# Shaping an antibody against a 4-fold beta flower protein

The target is a 4-fold beta flower domain-containing protein from Sphingomonadales, and the sequence used here may be just one domain of it.

Target sequence: MYVYSTGGEPVGYVFETTIYDLDGTPLGRIVGCRVHRFDGTYVGEWFRDMVVRRPQARPRLIPAAEPPPPRPPVSASYNLRAVVDYGYPDCFGLLREGAYGQAAE

The site combines a few strand residues with the loops around them. One stretch runs from Val31 to Val43, and another, rich in arginine and proline, from Arg53 to Pro63. The binder is an antibody Fv.

Starting design: VH: QVQLQQSGAELVRPGTSVKMSCKAAGYTSKVILFGWIKQRPGHGLEWIGDILLPILLTNYNEKFKVKATLTADTSSVTAYMQLSSLTSEDSAIYYCTRERTFSDKYWGQGTLVTVSA VL: DIVMTQSPSSLAMSVGQKVTLSCKSSQSVYDDTLNDLALAWYQQKPGQSPKMLVYFVSNRHSGVPDRFIGSGSGTDFTLTISSVQAEDLADYFCQQGAGDPVTFGAGTKLELK

Predicted starting complex, target first:
Amino acid sequence: MYVYSTGGEPVGYVFETTIYDLDGTPLGRIVGCRVHRFDGTYVGEWFRDMVVRRPQARPRLIPAAEPPPPRPPVSASYNLRAVVDYGYPDCFGLLREGAYGQAAE
Amino acid sequence: QVQLQQSGAELVRPGTSVKMSCKAAGYTSKVILFGWIKQRPGHGLEWIGDILLPILLTNYNEKFKVKATLTADTSSVTAYMQLSSLTSEDSAIYYCTRERTFSDKYWGQGTLVTVSA
Amino acid sequence: DIVMTQSPSSLAMSVGQKVTLSCKSSQSVYDDTLNDLALAWYQQKPGQSPKMLVYFVSNRHSGVPDRFIGSGSGTDFTLTISSVQAEDLADYFCQQGAGDPVTFGAGTKLELK
Repeated sequence: MYVYSTGGEPVGYVFETTIYDLDGTPLGRIVGCRVHRFDGTYVGEWFRDMVVRRPQARPRLIPAAEPPPPRPPVSASYNLRAVVDYGYPDCFGLLREGAYGQAAE
Repeated sequence: QVQLQQSGAELVRPGTSVKMSCKAAGYTSKVILFGWIKQRPGHGLEWIGDILLPILLTNYNEKFKVKATLTADTSSVTAYMQLSSLTSEDSAIYYCTRERTFSDKYWGQGTLVTVSA
Repeated sequence: DIVMTQSPSSLAMSVGQKVTLSCKSSQSVYDDTLNDLALAWYQQKPGQSPKMLVYFVSNRHSGVPDRFIGSGSGTDFTLTISSVQAEDLADYFCQQGAGDPVTFGAGTKLELK
């Protein structure tokens, strides 16, 4: 299952609740309605196959977890989807180590 | 052992601003949710907002969104709160909190702010 | 806002008596990331900052004596002190952490005769 940007482009994929970059690098986890880095950092909400910021969401911290092994790369060039503008900032980029998000509104 | 060290008491005049700090001493993790809480006699405890390190995500109680500005320095593990346009209603003890999980929450000693003409 | 309603507002008791404090939320305080009710109880002694007694309704925080018993379900919660001690003179607050904003009850003041 692909993870999409708010612009309708595939930016990653999900396998067994783990979010991967398209190159197969494990980036984080879905826990309930929230998305976290493996160090436990909350980055946003899982919403309609996107990682976004919703205005009423409370942040949570969870215990750190070991990332799973990398997986094979996947192609995304043919898998666009229709865009629906919910007004939620895109937070997928916050899953990368060291990212500091402007979408954290 | 983790301790929160809040900055000292402030005596300030109406219409000015004040900035206070809260440092998480003795702690090596940089993944922290810092919260801020106001306590006045007769008004109980009011949550002002929080800031999540390392991503610097802020969330505010709508009542305080104009009054308070939350910032932090991830390298020193220090949170800051600035209160603007001070009035007598802002005279209170301001607590910072540190949360790793819902079950792991600690409070600082408080910063007393007194707004006096 | 989730309103947290505490009762009674104050209570005077003798050492050794059982005390039951009530806290009711105006709506659910469940959190699906935590997979639990985000409901905590705090004790605040005069001149001190609050200290957590109970989290997730019934779990005692580290170092909290066994006489402090949290319970409840749905939107109705209680903190019971099975045998009040002199050192238990304090204000007691419930807090929900599920909704935005985070909210506290108005507190219950416990006094001893």

Binder residues carry H: for the heavy chain or L: for the light, numbered sequentially along each chain, and residues without a prefix are the target's. Each variant is compared with the template, the best design so far. All structures and binding outcomes here are computer predictions, not measurements.

## The light chain at Arg34 and Arg60

With isoleucine in place of L:Thr33 and serine in place of L:Ala98, the variant is predicted to bind far less favorably than the starting template. The threonine hydrogen-bonds to Arg34 and the Val31 backbone, while the alanine only grazes Arg58 and Arg60. Isoleucine has no hydroxyl for those bonds, a plausible cost, but the variant has no reliable pose to check.

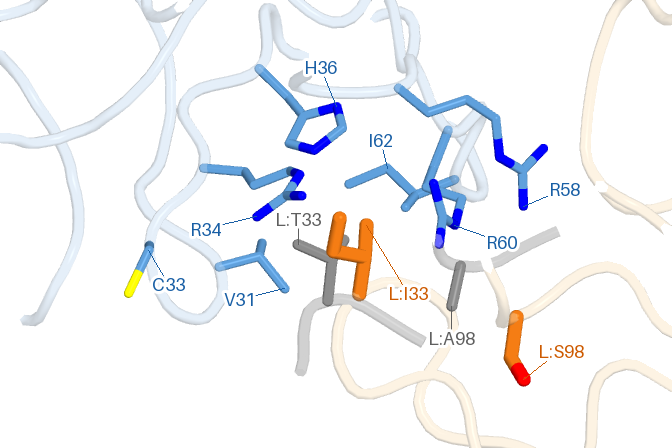
Isoleucine at L:33 and serine at L:98 near target Val31, Arg34, Arg58 and Arg60, with old side chains gray, new ones orange and the target blue. Only one of the repeated predictions is pictured each time, with dashes for its possible hydrogen bonds; the discussion ignores those that don't recur across predictions.

Putting glutamate in place of L:Asp31 and tryptophan in place of L:Ala98 greatly loosens the predicted grip. Glutamate keeps the salt bridges to Arg34 and Arg60, and the tryptophan's backbone bonds to Arg60. However, L:Asp32 loses its contact with Gly32 and its bond to the Cys33 backbone, and H:Leu52 leaves Leu61. The larger side chains may unsettle their surroundings.

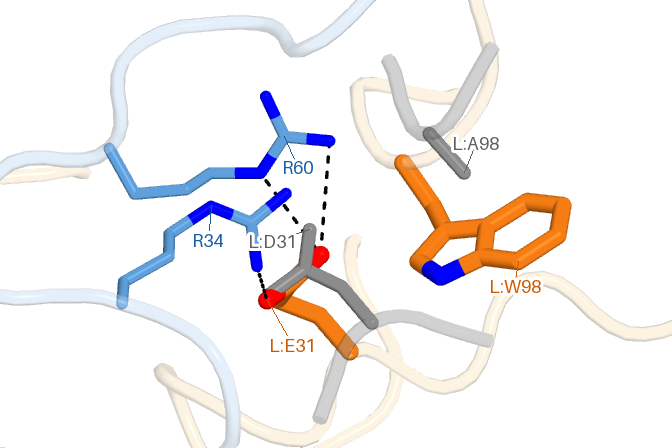
Glutamate at L:31 and tryptophan at L:98 with target Arg34 and Arg60.

With leucine in place of H:Ile32 and arginine in place of L:Gly97, predicted binding is much worse. The isoleucine only brushes Leu61, but the glycine's backbone bonds to Arg60. A bulky cation could crowd and repel the arginines there, though no dependable pose emerges.

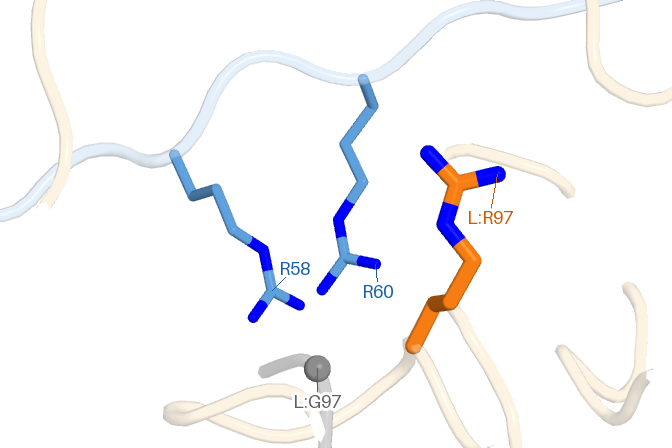
Arginine at L:97 with target Arg58 and Arg60.

Next come valine in place of H:Ile55, glutamate in place of L:Asp31 and tyrosine in place of L:Thr33, a combination expected to bind far more loosely. H:Ile55 makes only glancing contacts, whereas both light-chain residues hold Arg34 and Arg60. Enlarging them may spoil a close fit, but the model cannot place the variant with confidence.

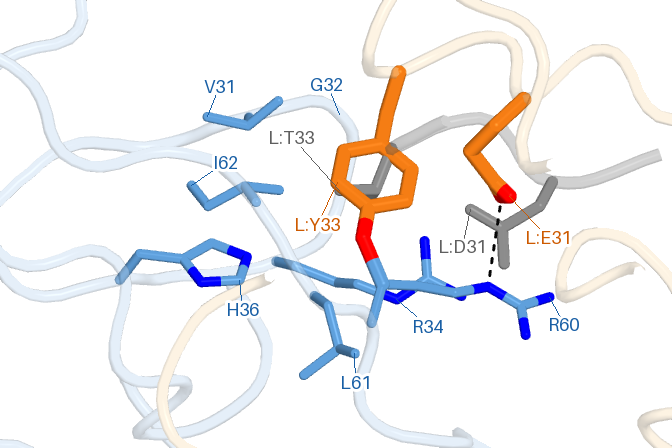
Tyrosine at L:33 and glutamate at L:31 near target Val31, Arg34 and Arg60.

With tyrosine in place of L:Asp31 and glutamate in place of L:Asp32, the modelled hold loosens sharply. Both aspartates form salt bridges with Arg34. Tyrosine removes one charge and glutamate pushes the other outward, which may be why no convincing pose remains.

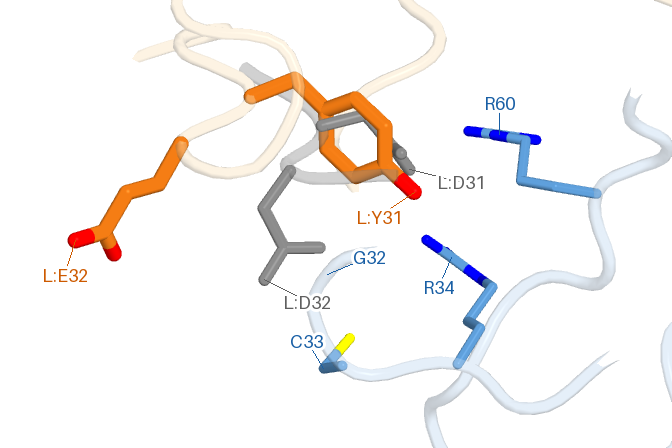
Tyrosine at L:31 and glutamate at L:32, laid onto the template's pose, by target Cys33, Arg34 and Arg60.

## The heavy chain between Thr41 and Pro63

For predicted binding, lysine in place of H:Arg100 with phenylalanine in place of H:Thr101 is about neutral. Both original residues just skim Leu61. Lysine makes no lasting contact, while phenylalanine lies against Leu61, Ile62 and Pro63. H:Glu99 gains a salt bridge to Arg60, but H:Leu52 loses Leu61, so the changes may cancel. The template stays.

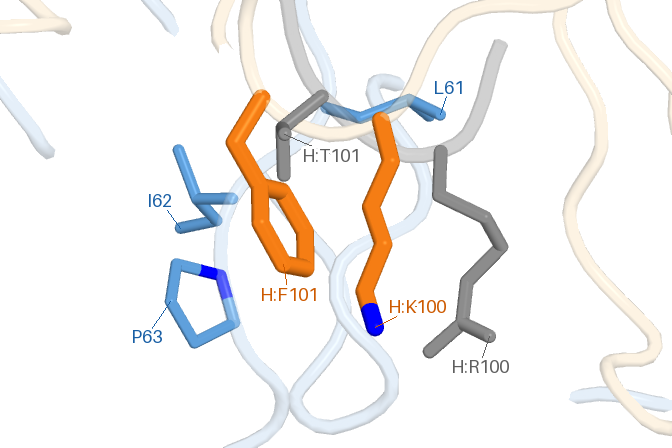
Phenylalanine at H:101 and lysine at H:100 with target Leu61, Ile62 and Pro63.

The variant with alanine in place of H:Pro54 and valine in place of L:Ala38 is predicted to bind more favorably. Both positions remain peripheral, H:54 near Arg37 and Thr41, and L:38 near Arg60. H:Ile55 now rests on Leu94, while H:Val31 gives up Thr41. Removing proline may let CDR-H2 relax, although the contacts offer no clear explanation. Both edits enter the template.

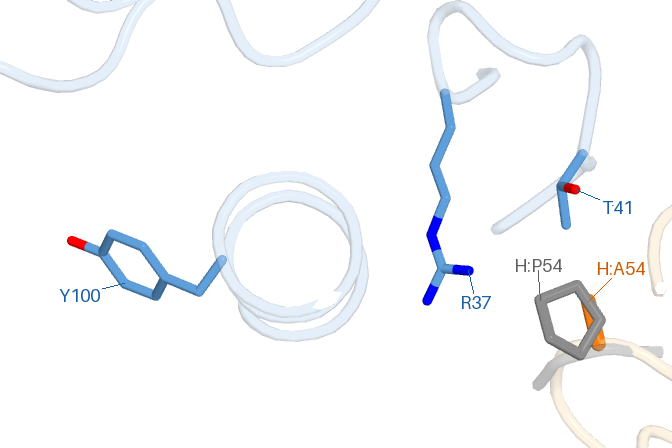
Alanine at H:54 with target Arg37, Thr41 and Tyr100.

Introducing tryptophan in place of H:Val31 and lysine in place of H:Leu52 severely weakens the predicted grip. The valine sits against Asp39 and Leu61, and the leucine against Tyr42 and Leu61. No trustworthy pose results. Tryptophan may be too large, and lysine brings charge to a hydrophobic patch.

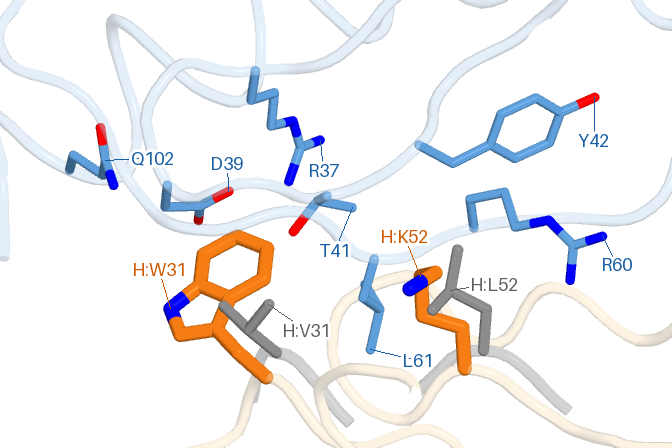
Tryptophan at H:31 and lysine at H:52, laid onto the template's pose, near target Asp39, Tyr42 and Leu61.

With phenylalanine in place of H:Leu52 and lysine in place of H:Leu57, computed binding is far worse. Both leucines contact Tyr42, and H:Leu57 also meets Arg53, which could repel a lysine. The pose is too uncertain to show how the phenylalanine fits.

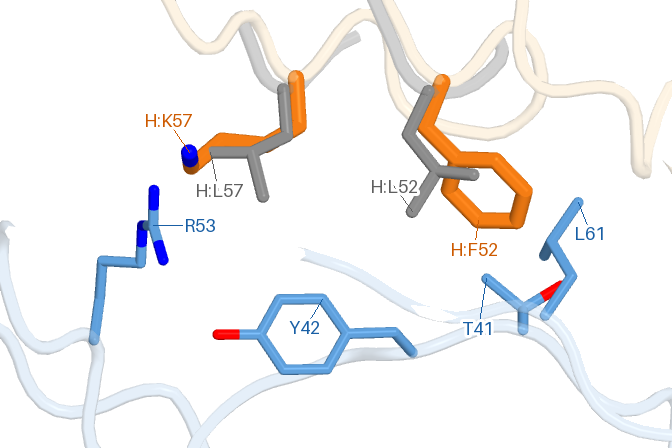
Lysine at H:57 and phenylalanine at H:52, laid onto the template's pose, near target Tyr42, Arg53 and Leu61.

Leucine in place of H:Ile55, paired with phenylalanine in place of H:Thr101, gives a looser predicted hold than the template's. The leucine keeps Leu94 and adds Thr41 and Val43, and the phenylalanine reaches Ile62 and Pro63. H:Asn59, however, loses a hydrogen bond to Arg53. More hydrophobic contact does not guarantee a better prediction.

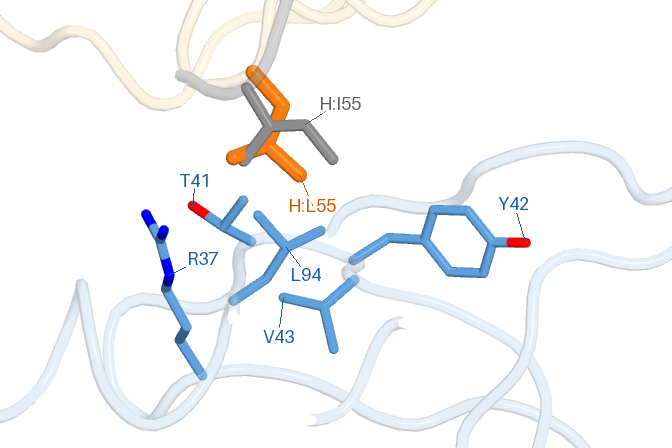
Leucine at H:55 with target Thr41, Val43 and Leu94.

## Both chains around Arg60 and Leu61

With methionine in place of H:Ile32, glutamate in place of H:Thr101 and serine in place of L:Thr33, the predicted hold loosens. The heavy-chain newcomers hardly engage the target. Serine preserves both of threonine's hydrogen bonds but no longer nestles against Val31 or Arg60, and L:Asp32 lets go of Gly32 and Cys33. Threonine's methyl group may help seat this loop.

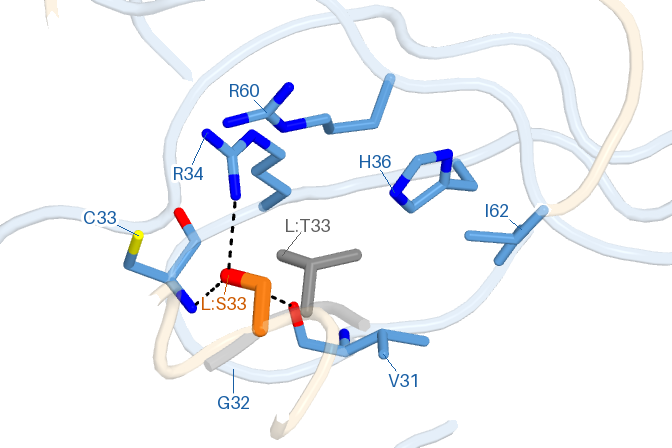
Serine at L:33 near target Val31, Cys33, Arg34 and Arg60.

Combining glutamate in place of H:Thr101, tyrosine in place of L:Leu34 and valine in place of L:Pro101 is beneficial for modelled binding. Glutamate settles on Pro63, and valine comes within grazing distance of Arg58. Tyrosine keeps leucine's contact with Arg60, offering a ring that suits arginine's flat, charged tip. H:Asn59 gains a hydrogen bond to the Ala57 backbone, and the L:Gly97 backbone gains one to Arg58. No edit can be credited alone, and all three join the template.

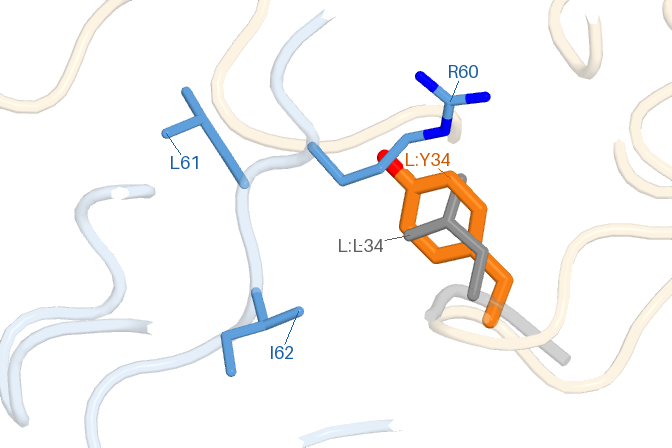
Tyrosine at L:34 with target Arg60, Leu61 and Ile62.

The variant with isoleucine in place of H:Val31 and tyrosine in place of H:Leu52 is predicted to bind more favorably. Isoleucine keeps Asp39 but drops Leu61. Tyrosine covers Tyr42, Pro59 and Leu61 as leucine does, and adds a hydrogen bond to the Tyr42 backbone, a likely source of the gain. H:Glu99 also picks up Leu61, and L:Tyr34 picks up Ile62. This variant becomes the template.

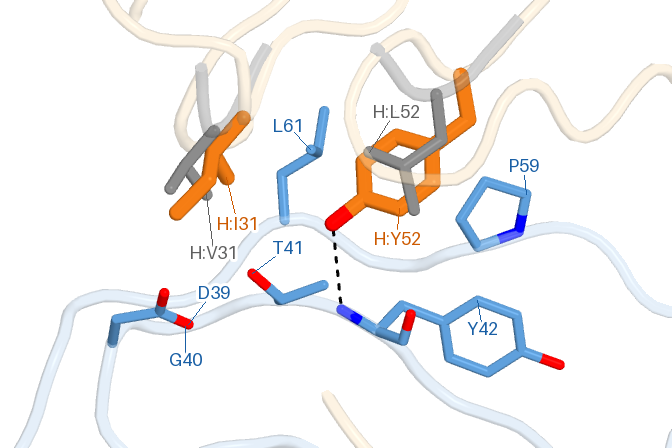
Tyrosine at H:52 and isoleucine at H:31 near target Asp39, Tyr42, Pro59 and Leu61.

Substituting valine in place of H:Glu99 and glutamine in place of L:Asp31 loosens the computed grip by a wide margin. Valine loses Leu61, and neutral glutamine cannot keep the salt bridges to Arg34 and Arg60. The binder shifts, taking H:Trp47 and H:Asn59 off Arg58. The two lost charges may have helped orient it on this basic surface.

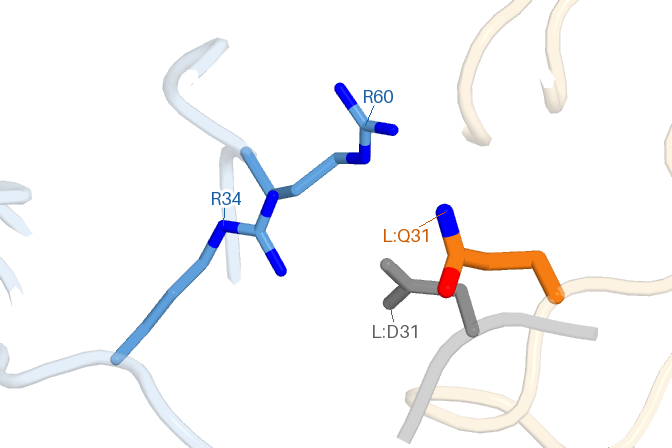
Glutamine at L:31 with target Arg34 and Arg60.

## The heavy chain at Arg58, Pro59 and Tyr42

With isoleucine in place of H:Leu33 and threonine in place of H:Asp50, predicted binding is worse. Isoleucine retains the contacts with Pro59 and Leu61, but threonine gives up the salt bridge to Arg58 and finds no stable replacement. That is the likelier cost, though H:Glu99 also loses Leu61 and L:Tyr34 loses Ile62.

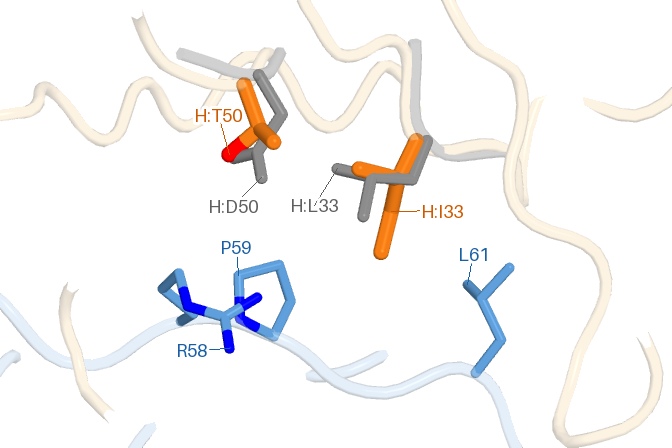
Isoleucine at H:33 and threonine at H:50 with target Arg58, Pro59 and Leu61.

Leucine in place of H:Tyr52, together with valine in place of H:Glu101, is expected to bind more loosely. Valine adds Ile62 to the contact with Pro63, but leucine forfeits Leu61 and the bond to the Tyr42 backbone. H:Asn59 also loses its bond to Ala57. This supports a role for the tyrosine without isolating it.

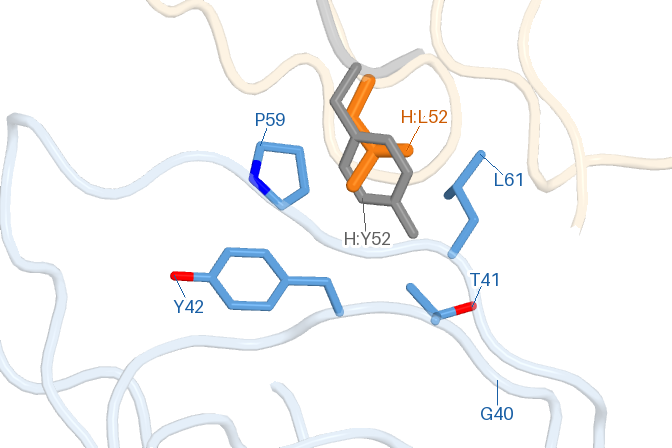
Leucine at H:52 near target Tyr42, Pro59 and Leu61.

## What the target asks of a binder

The best design carries H:Ile31, H:Tyr52, H:Ala54, H:Glu101, L:Tyr34, L:Val38 and L:Val101. It is predicted to bind far better than the starting design, with a confidently modelled interface.

Final design: VH: QVQLQQSGAELVRPGTSVKMSCKAAGYTSKIILFGWIKQRPGHGLEWIGDIYLAILLTNYNEKFKVKATLTADTSSVTAYMQLSSLTSEDSAIYYCTREREFSDKYWGQGTLVTVSA VL: DIVMTQSPSSLAMSVGQKVTLSCKSSQSVYDDTYNDLVLAWYQQKPGQSPKMLVYFVSNRHSGVPDRFIGSGSGTDFTLTISSVQAEDLADYFCQQGAGDVVTFGAGTKLELK

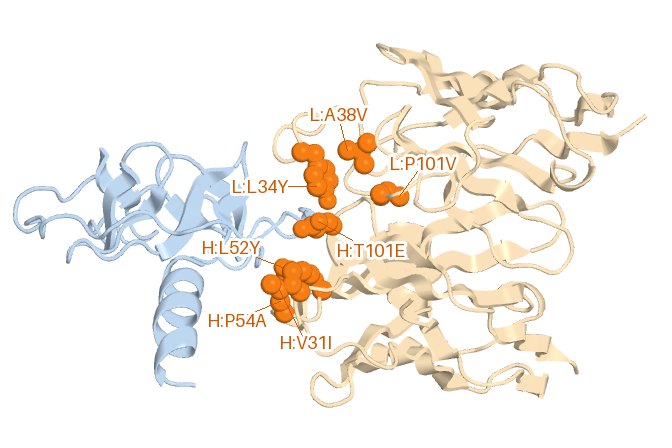
The whole final complex, with the target pale blue, the binder pale orange and side chains that differ from the start as orange spheres.

The predictions favor short acidic side chains facing the target's arginines: L:Asp31 for Arg34 and Arg60, L:Asp32 for Arg34, and H:Asp50 for Arg58. They also favor a compact hydroxyl-bearing threonine at L:33, and glycine at L:97, whose backbone bonds to Arg58 and Arg60.

The patch of Tyr42, Pro59 and Leu61 suits hydrophobic cover from H:Leu33, H:Leu57 and H:Tyr52. Tyrosines at H:52 and L:34 do double duty in the final model, packing while they hydrogen-bond to the backbones of Tyr42 and Leu61, respectively.

Since every edit comes with companions, the cautions are inferences. The predictions argue against removing or lengthening the key aspartates, enlarging L:33, adding positive charge at H:52, H:57 or L:97, and gaining hydrophobic contact at the expense of existing hydrogen bonds.